# Nanobody substitutions against a HEAT repeat protein

The target is a HEAT repeat domain-containing protein from Prevotellaceae.

Target sequence: MSTNIKKKRLLDIAILCEQDGDTCQAASLYGDILMAESPTTIKQILNSPNDNTILNQAYQGLLRMAASKDECTWEMASQILGDLRAMFG

Starting nanobody, numbered sequentially along the chain: QVKLEESGGGLVQAGRSLRLSCAASEHTDSIYLMGWFRQAPGKERESVAVIDTIFGRTSYADSVKGRFTISRDNAKKTLYLQMNSLKPEDTAVYYCAALRWGSGTLISWGQGTQVTVSS

Backbone model:
């Protein structure tokens, strides 16, 4: 019950941070949502990108942050994406 | 240690199009993210567009959305940037970048290709 509600709350906070210009924090929050999942779950869900799942939204948020012109934001997003890739082995 | 070679830059009138290419070689099977960056004189380098190599998902800077398209030919290990409706403010040196997994701070950069948009 609370796991998806907890992730949805984190996603909403990340989106608000992004909207307020706090994009480095937004990148960190998108990463937290993804890194709480097993590699199998992440890979399975992200292979279906048209589903409007919490994980898909977090991953797309992370990619938006990787296209940010702010250095903190870009570096944070890039590091998290690399960590995710390393999880897949 | 990824080797990146950009091409396709040049002088172009506003409203016209250019297509940039970036050929990647050596150690390319570990690349997880590729992107185009640009740097105008006296300004910080900024991200323009990124593409992940796992799922093929893209994202764009707000200033180029709807005008620029990033794409990748996996077979040839070539990254592209299609730049439409060019504006003078797009004038910059454009750099190809690649990130390999296992190091979040290690980025390979190309030499850059100049894009100049005249009004």
């Amino acid at each position: 019950m609370s796991t998806n509600i907890k992730k949805k709350r984190l996603l909403d906070i990340a989106i608000l941070c992004e909207q307020d210009g706090d994009t480095c924090q937004a990148a960190s929050l998108y990463g937290d949502i993804l890194m709480a999942e097993s590699p199998t779950t992440i890979k399975q869900i992200l292979n279906s990108p048209n589903d409007n799942t919490i994980l898909n939204q977090a991953y797309q948020g992370l990619l938006r942050m990787a296209a940010s012109k702010d250095e903190c934001t870009w570096e944070m997003a890039s590091q998290i994406l690399g960590d995710l890739r390393a999880m897949f082995g | 240690q990824v080797k990146l070679e950009e091409s396709g830059g040049g002088l172009v009138q506003a409203g016209r199009s250019l297509r940039l290419s970036c050929a990647a070689s050596e150690h390319t099977d570990s690349i997880y993210l590729m992107g185009w960056f640009r740097q105008a004189p006296g300004k910080e380098r900024e991200s323009v567009a990124v593409i992940d190599t796992i799922f093929g998902r893209t994202s764009y800077a707000d200033s180029v959305k709807g005008r620029f398209t990033i794409s990748r030919d996996n077979a040839k290990k070539t990254l592209y940037l299609q730049m439409n409706s060019l504006k003078p403010e797009d004038t910059a040196v454009y750099y190809c970048a690649a990130l390999r997994w296992g190091s979040g701070t290690l980025i390979s950069w190309g030499q850059g290709t100049q894009v100049t948009v005249s009004s």

All structures and outcomes here are computed predictions, not experimental measurements.

## 1. Y32→M

Q: The binder's Y32, in CDR1, hydrogen-bonds to the target's S78 backbone and lies against L81, G82 and R85. What does Y32→M do?

A: Predicted affinity decreases, and the starting design remains the running best. Methionine touches target S78, L81 and G82 but gives up the hydrogen bond and R85, which probably explains the loss.

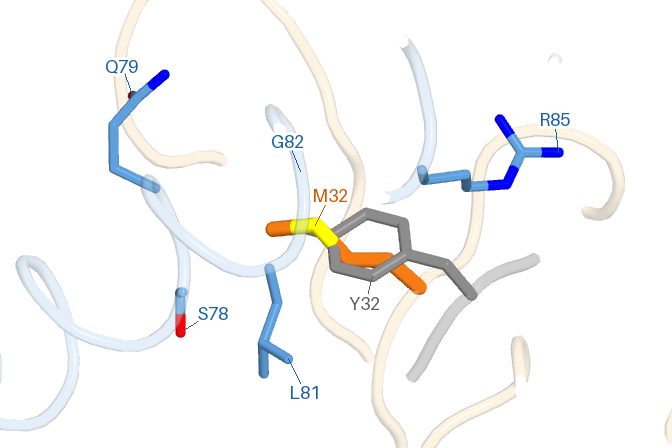
Y32→M beside target S78, L81, G82 and R85, with the old side chain gray, the new one orange and target residues blue. These views use one predicted model apiece and draw its polar contacts as dashes; the text counts only contacts that most of the models share.

## 2. Y32→I and D52→Q

Q: The binder's D52, in CDR2, hydrogen-bonds to target Y59, as Y32 does to target S78. How do Y32→I and D52→Q fare together?

A: By the model, this mutant is far less likely to bind. It has no reliable placement. Isoleucine's side chain cannot hydrogen-bond and glutamine may be too long, so either could be responsible.

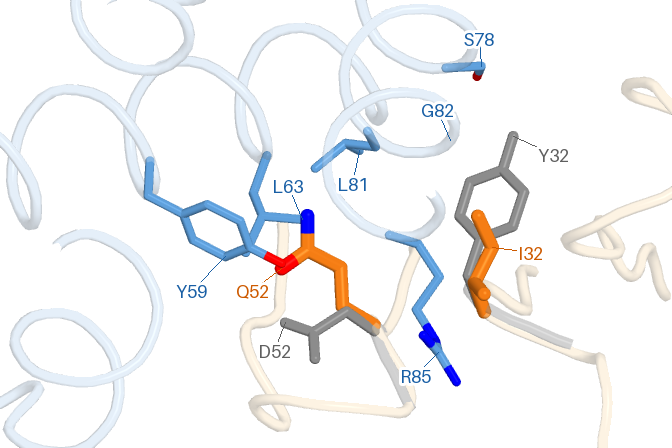
Y32→I and D52→Q laid onto the earlier pose, near target Y59, S78, L81 and R85.

## 3. L33→A and R57→S

Q: Binder L33 (CDR1) touches target L81, while binder R57 (CDR2) hydrogen-bonds to the target's N56 and L46 backbone and lies along P49, Y59 and L63. What follows from L33→A with R57→S?

A: Predicted affinity falls sharply. No dependable complex emerges, perhaps because both shorter side chains leave gaps.

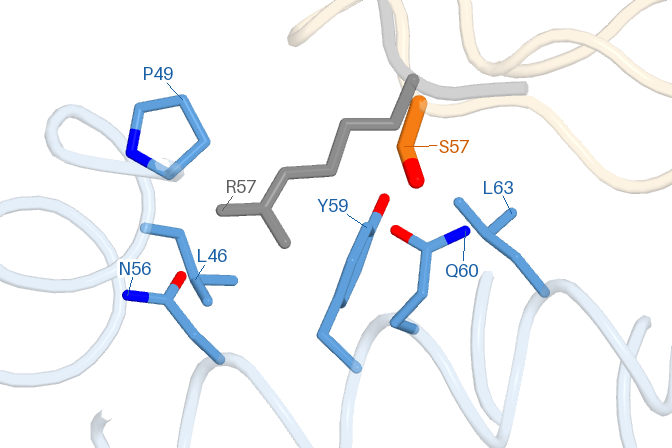
R57→S laid onto the earlier pose, among target L46, P49, N56, Y59 and L63.

## 4. F55→L and S59→R

Q: In CDR2, F55 rests against target L46, N47, Y59 and F88, and S59 meets target L63 and hydrogen-bonds to the R64 backbone. What about F55→L with S59→R?

A: The model finds binding much less likely. The pose is uncertain, but leucine may underfill the ring's space, or arginine may be crowded and repelled near target R64.

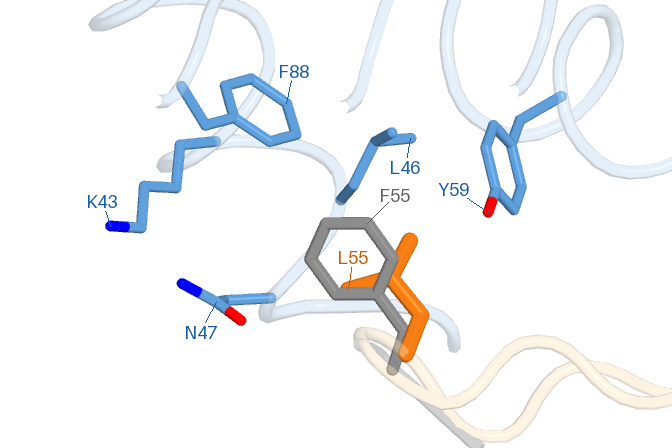
F55→L laid onto the earlier pose, beside target L46, N47, Y59 and F88.

## 5. L33→S and I54→L

Q: Binder L33 contacts target L81, and I54 in CDR2 contacts target R85 and F88. What happens with L33→S and I54→L?

A: Predicted affinity drops steeply, and the new contacts are unresolved. Serine may sacrifice hydrophobic contact, although leucine's different branching could also matter.

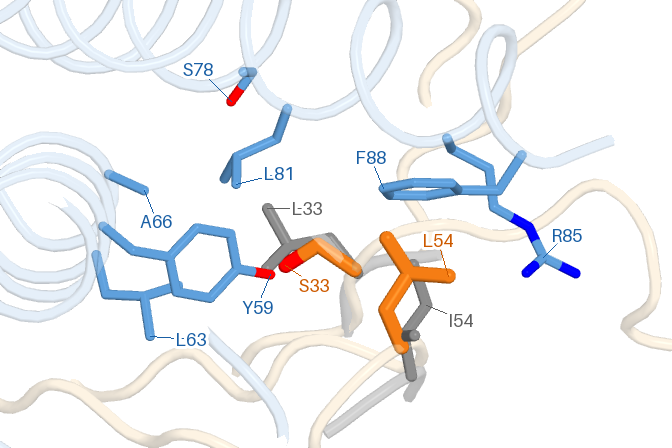
L33→S and I54→L with target L81, R85 and F88.

## 6. R57→Y and G104→S

Q: Binder R57 bridges target L46 and N56, whereas G104 in CDR3 has no consistent partner. What do R57→Y and G104→S do?

A: Binding becomes far less likely, by the model. No clear pose forms. A rigid ring may not reproduce arginine's hydrogen bonds, and replacing glycine could restrict CDR3.

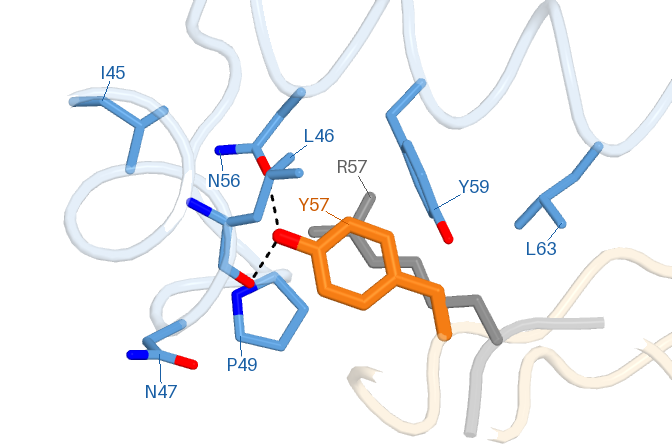
R57→Y with target L46, P49, N56, Y59 and L63.

## 7. F55→I and R57→S

Q: Binder F55 and R57 both engage target L46 and Y59. What comes of F55→I with R57→S?

A: Predicted affinity decreases. I55 meets target P49 and Y59, while S57 only grazes the surface. Binder D52 gains a salt bridge to target R85, but binder T58 loses its backbone hydrogen bond to target Q60. The smaller side chains probably loosen CDR2's hold around target L46 and F88.

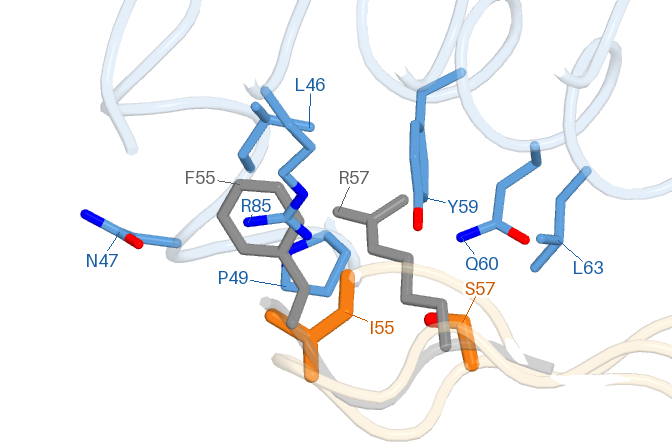
F55→I and R57→S with target L46, P49, Y59, Q60 and L63.

## 8. F55→L and L99→V

Q: Binder F55 sits among target L46, Y59 and F88, and L99 in CDR3 brushes target S78. How does F55→L with L99→V compare?

A: There is a large decrease in predicted affinity, with no trustworthy pose. Both F55→L mutants behave this way, suggesting that the ring matters, though neither isolates it.

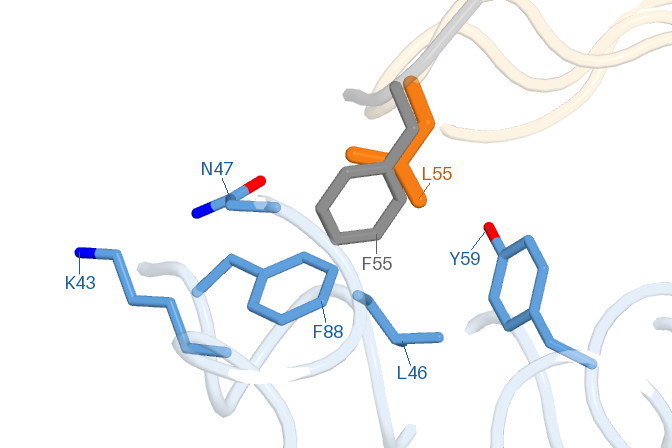
F55→L with target K43, L46, N47, Y59 and F88.

## 9. Y32→D and S59→Y

Q: Binder Y32 and S59 hydrogen-bond to the target backbone at S78 and R64, respectively. What results from Y32→D and S59→Y?

A: The mutant is less likely to bind, by the model. D32 forms a salt bridge with target R85, and the binder's new Y59 leans on target R64 and A67. These gains apparently do not repay the loss of both hydrogen bonds and the contacts with target L63 and L81.

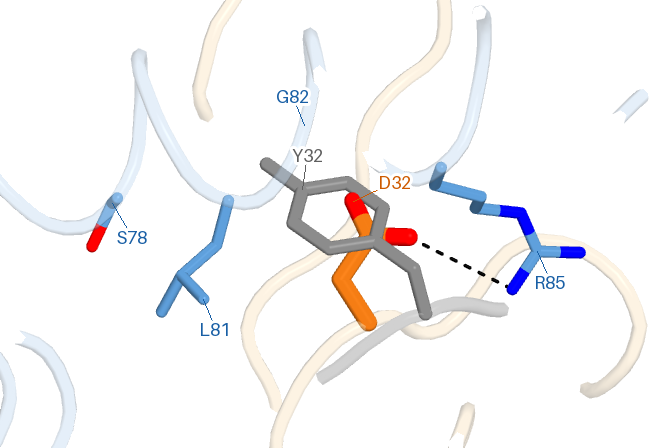
Y32→D with target S78, L81, G82 and R85.

## 10. Y32→W and R57→Q

Q: Binder Y32 covers target G82, and binder R57 reaches target L46 and N56. What is the effect of Y32→W with R57→Q?

A: Predicted affinity decreases greatly. The binder cannot be placed reliably. Tryptophan may be too bulky against the helix, or glutamine too short to stand in for arginine.

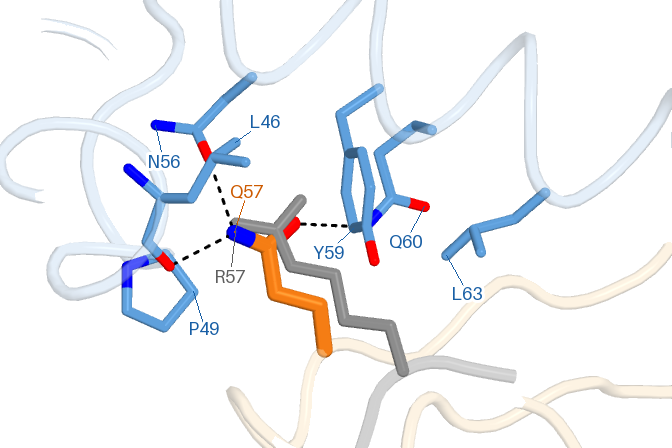
R57→Q with target L46, P49, N56, Y59 and L63.

## 11. D52→N and S59→P

Q: Binder D52 hydrogen-bonds to target Y59, and binder S59 to the target's R64 backbone. What do D52→N and S59→P change?

A: The model rates binding far less likely and leaves the pose in doubt. Asparagine removes a charge, while proline removes a hydroxyl and may distort the backbone, so either could disrupt CDR2.

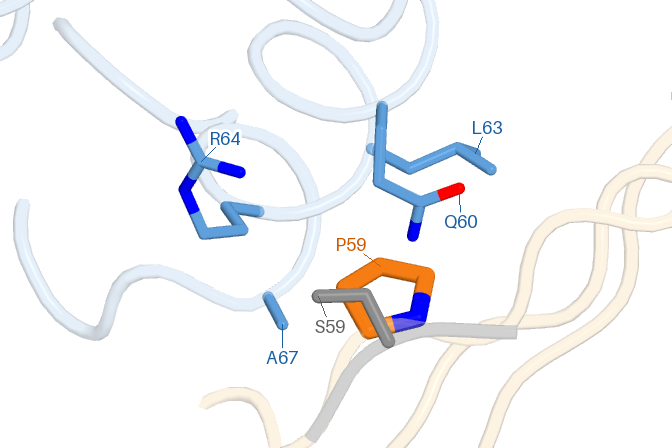
S59→P laid onto the earlier pose, near target Q60, L63, R64 and A67.

## 12. L33→A and R100→S

Q: Binder L33 touches target L81, while R100 in CDR3 makes no lasting target contact. What about L33→A with R100→S?

A: Predicted affinity is much lower, and no settled pose appears. Shrinking L33 is a plausible cause, though R100 could matter indirectly by shaping its loop.

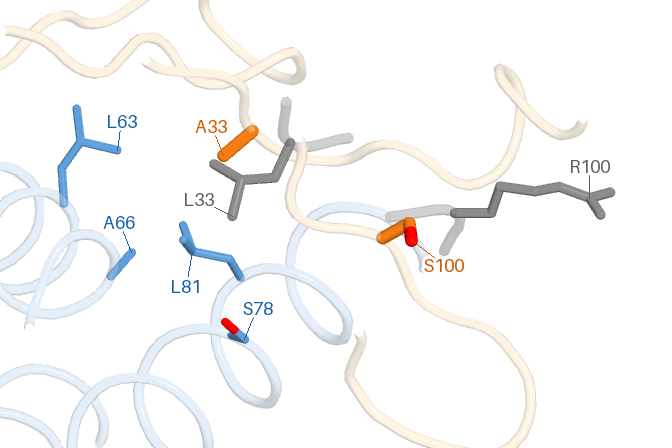
L33→A and R100→S with target L63, A66, S78 and L81.

## 13. R57→I and L99→T

Q: Binder R57 hydrogen-bonds to target L46 and N56, and binder L99 skims target S78. How do R57→I and L99→T fare?

A: By the model, this pair is much less likely to bind. Its contacts are uncertain. Isoleucine lacks arginine's reach and polar tip, a likely cost, but threonine may contribute too.

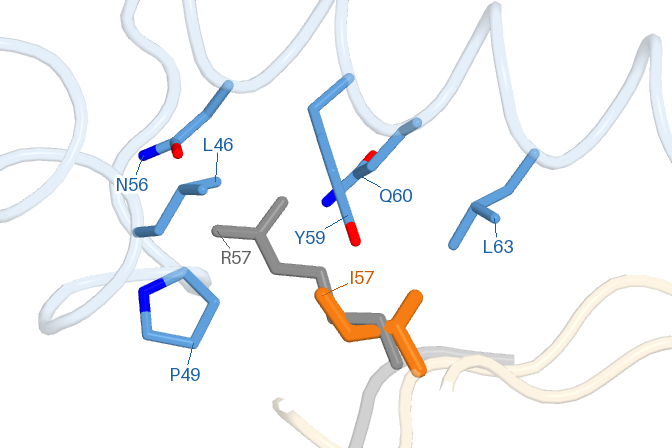
R57→I with target L46, P49, N56, Y59 and L63.

## 14. R57→E and W101→F

Q: Binder R57 bonds to the target's L46 backbone, and W101 in CDR3 lies against target R85. What happens with R57→E and W101→F?

A: Predicted affinity falls steeply, so the starting design is still the running best. No reliable pose is found. Glutamate cannot donate a hydrogen bond to a backbone carbonyl, which may be part of the reason.

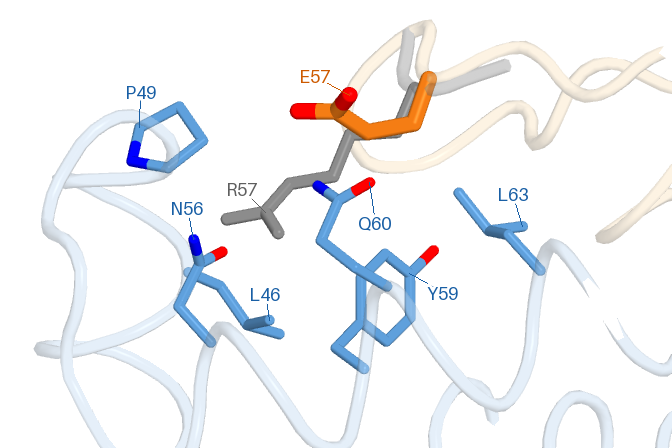
R57→E with target L46, P49, N56, Y59 and L63.

## 15. I54→T and W101→L

Q: Binder I54 touches target R85 and F88, and binder W101 also meets R85. What do I54→T and W101→L do?

A: Predicted affinity increases, and both substitutions enter the running best. T54 retains only target F88, while L101 contacts target G82, R85 and A86. Leucine may nestle closer to the helix than tryptophan, though its effect cannot be separated from threonine's.

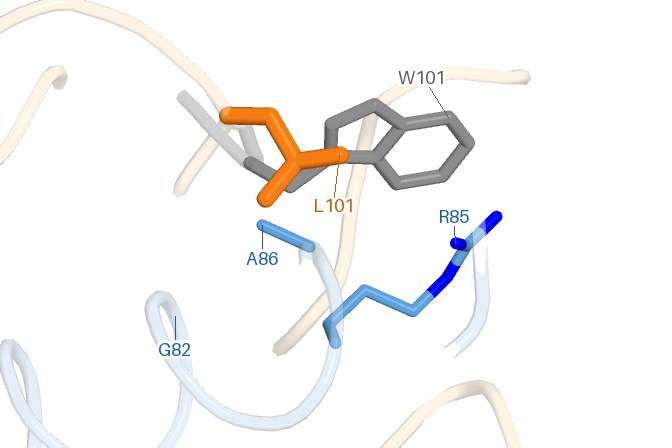
W101→L with target G82, R85 and A86.

## 16. D52→N and F55→S

Q: Binder D52 hydrogen-bonds to target Y59, and binder F55 now touches target K43, L46, N47, Y59 and F88. What follows from D52→N with F55→S?

A: The model makes this mutant far less likely to bind than the running best, and it is dropped. Its placement is unclear. Serine probably leaves a largely hydrophobic patch uncovered, and asparagine may alter the neighbouring hydrogen bond.

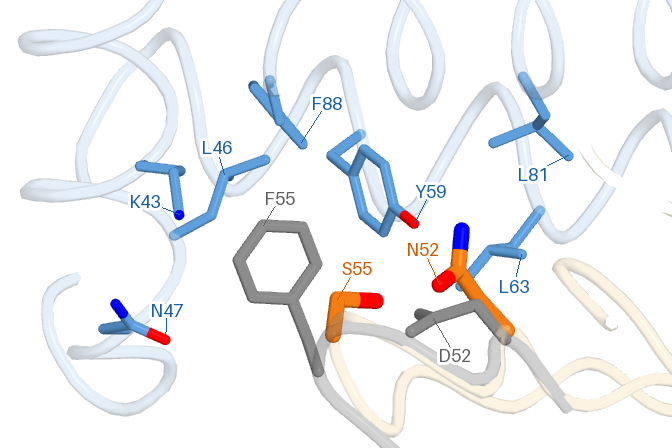
D52→N and F55→S laid onto the earlier pose, near target K43, L46, Y59 and F88.

## 17. L99→M and S103→P

Q: In CDR3, L99 now rests on target S78, while S103 has no regular target partner. How does L99→M with S103→P compare?

A: Binding is more likely, by the model, and both substitutions are carried forward. M99 reaches target W74 as well as S78, while P103 still has no stable contact. Flexible methionine may fit better, or proline may steady the loop.

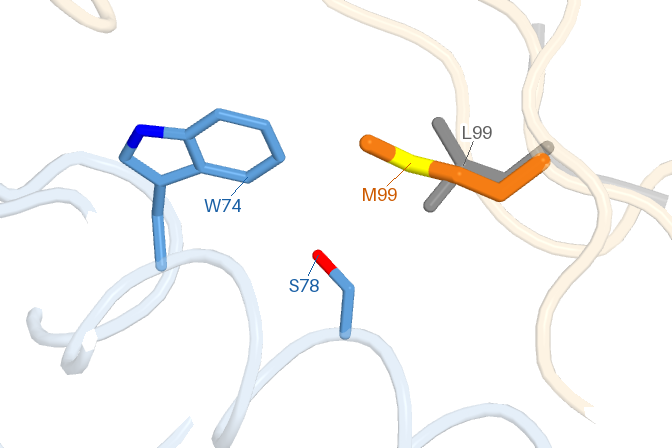
L99→M with target W74 and S78.

## 18. L33→Y

Q: Binder L33 sits against target L81. What does L33→Y do alone?

A: Predicted affinity decreases sharply, so leucine stays. The binder adopts a different pose, with Y33 hydrogen-bonding to the target backbone at M35 and E37 and touching M35, P39, I42 and F88. The original site probably has too little room for tyrosine.

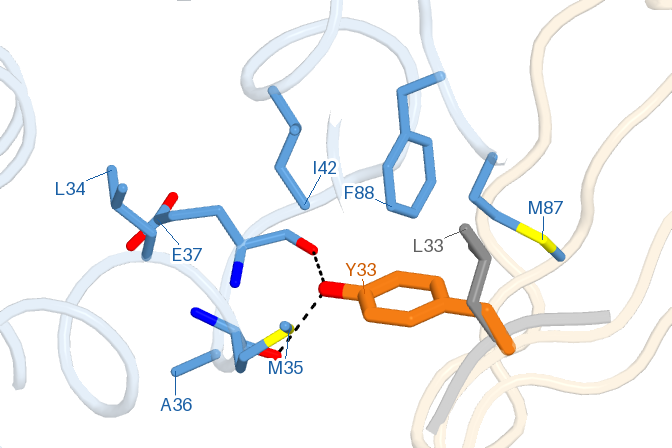
L33→Y with the old binder laid onto the new pose, near target M35, E37, I42 and F88.

## 19. T105→L

Q: T105, in the binder's CDR3, makes only glancing contact with target S78 and Q79. What is the effect of T105→L?

A: Predicted affinity rises, and the substitution is kept. L105 lies against target E75 and S78, its backbone hydrogen-bonds to target Q79, and binder L33 gains contact with S78. The larger side chain seems to seat the loop against the helix.

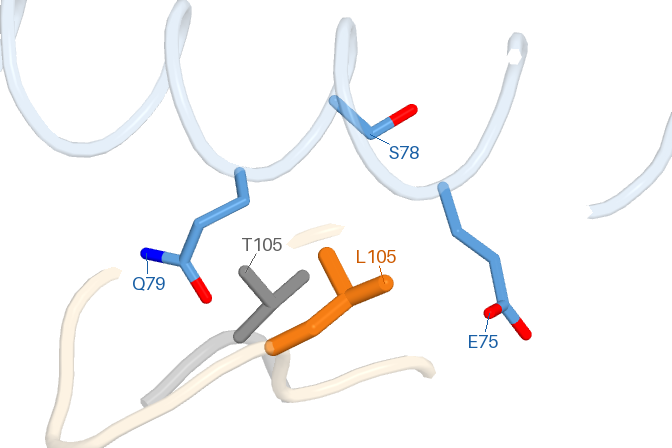
T105→L with target E75, S78 and Q79.

## The resulting design

The overall best carries I54→T, L99→M, W101→L, S103→P and T105→L. It is far more likely to bind than the starting design, by the model, and its interface is predicted with confidence.

Final sequence: QVKLEESGGGLVQAGRSLRLSCAASEHTDSIYLMGWFRQAPGKERESVAVIDTTFGRTSYADSVKGRFTISRDNAKKTLYLQMNSLKPEDTAVYYCAAMRLGPGLLISWGQGTQVTVSS

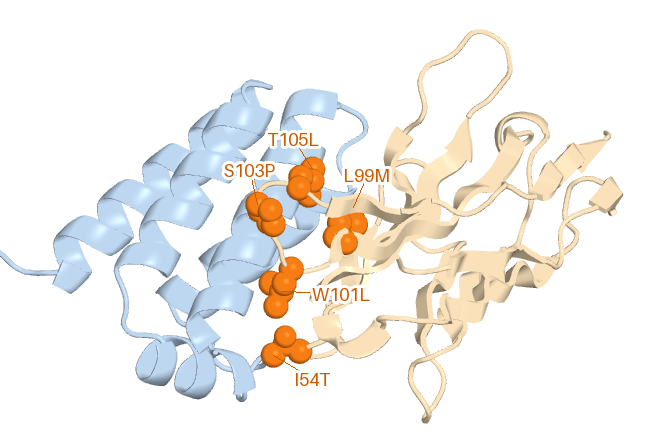
The whole final complex, with the target pale blue, the binder pale orange and side chains that differ from the start as orange spheres.

## What this target wants from a binder

The predictions favor keeping CDR2's core: aromatic F55 against target L46, Y59 and F88, long R57 donating hydrogen bonds to target L46 and N56, D52 bonding to target Y59, and small S59 beside target L63. These positions change only in paired substitutions, so their individual importance is inferred.

In CDR1, they favor Y32, with its ring and its hydrogen bond to target S78, and a medium-sized hydrophobic L33 against target L81. Binder F37, S47, I107 and W109 gather around target W74, although no mutant tests them.

The predicted gains all involve CDR3, where aliphatic M99, L101 and L105 line the target helix from E75 to A86. Only L105 is tested alone; L101 shares its credit with T54, and M99 with P103.

The predictions argue against shrinking the binder's F55 or L33, putting tyrosine at 33, or replacing Y32, D52, R57 or S59. In these mutants, a new salt bridge does not make up for lost hydrogen bonds and close packing.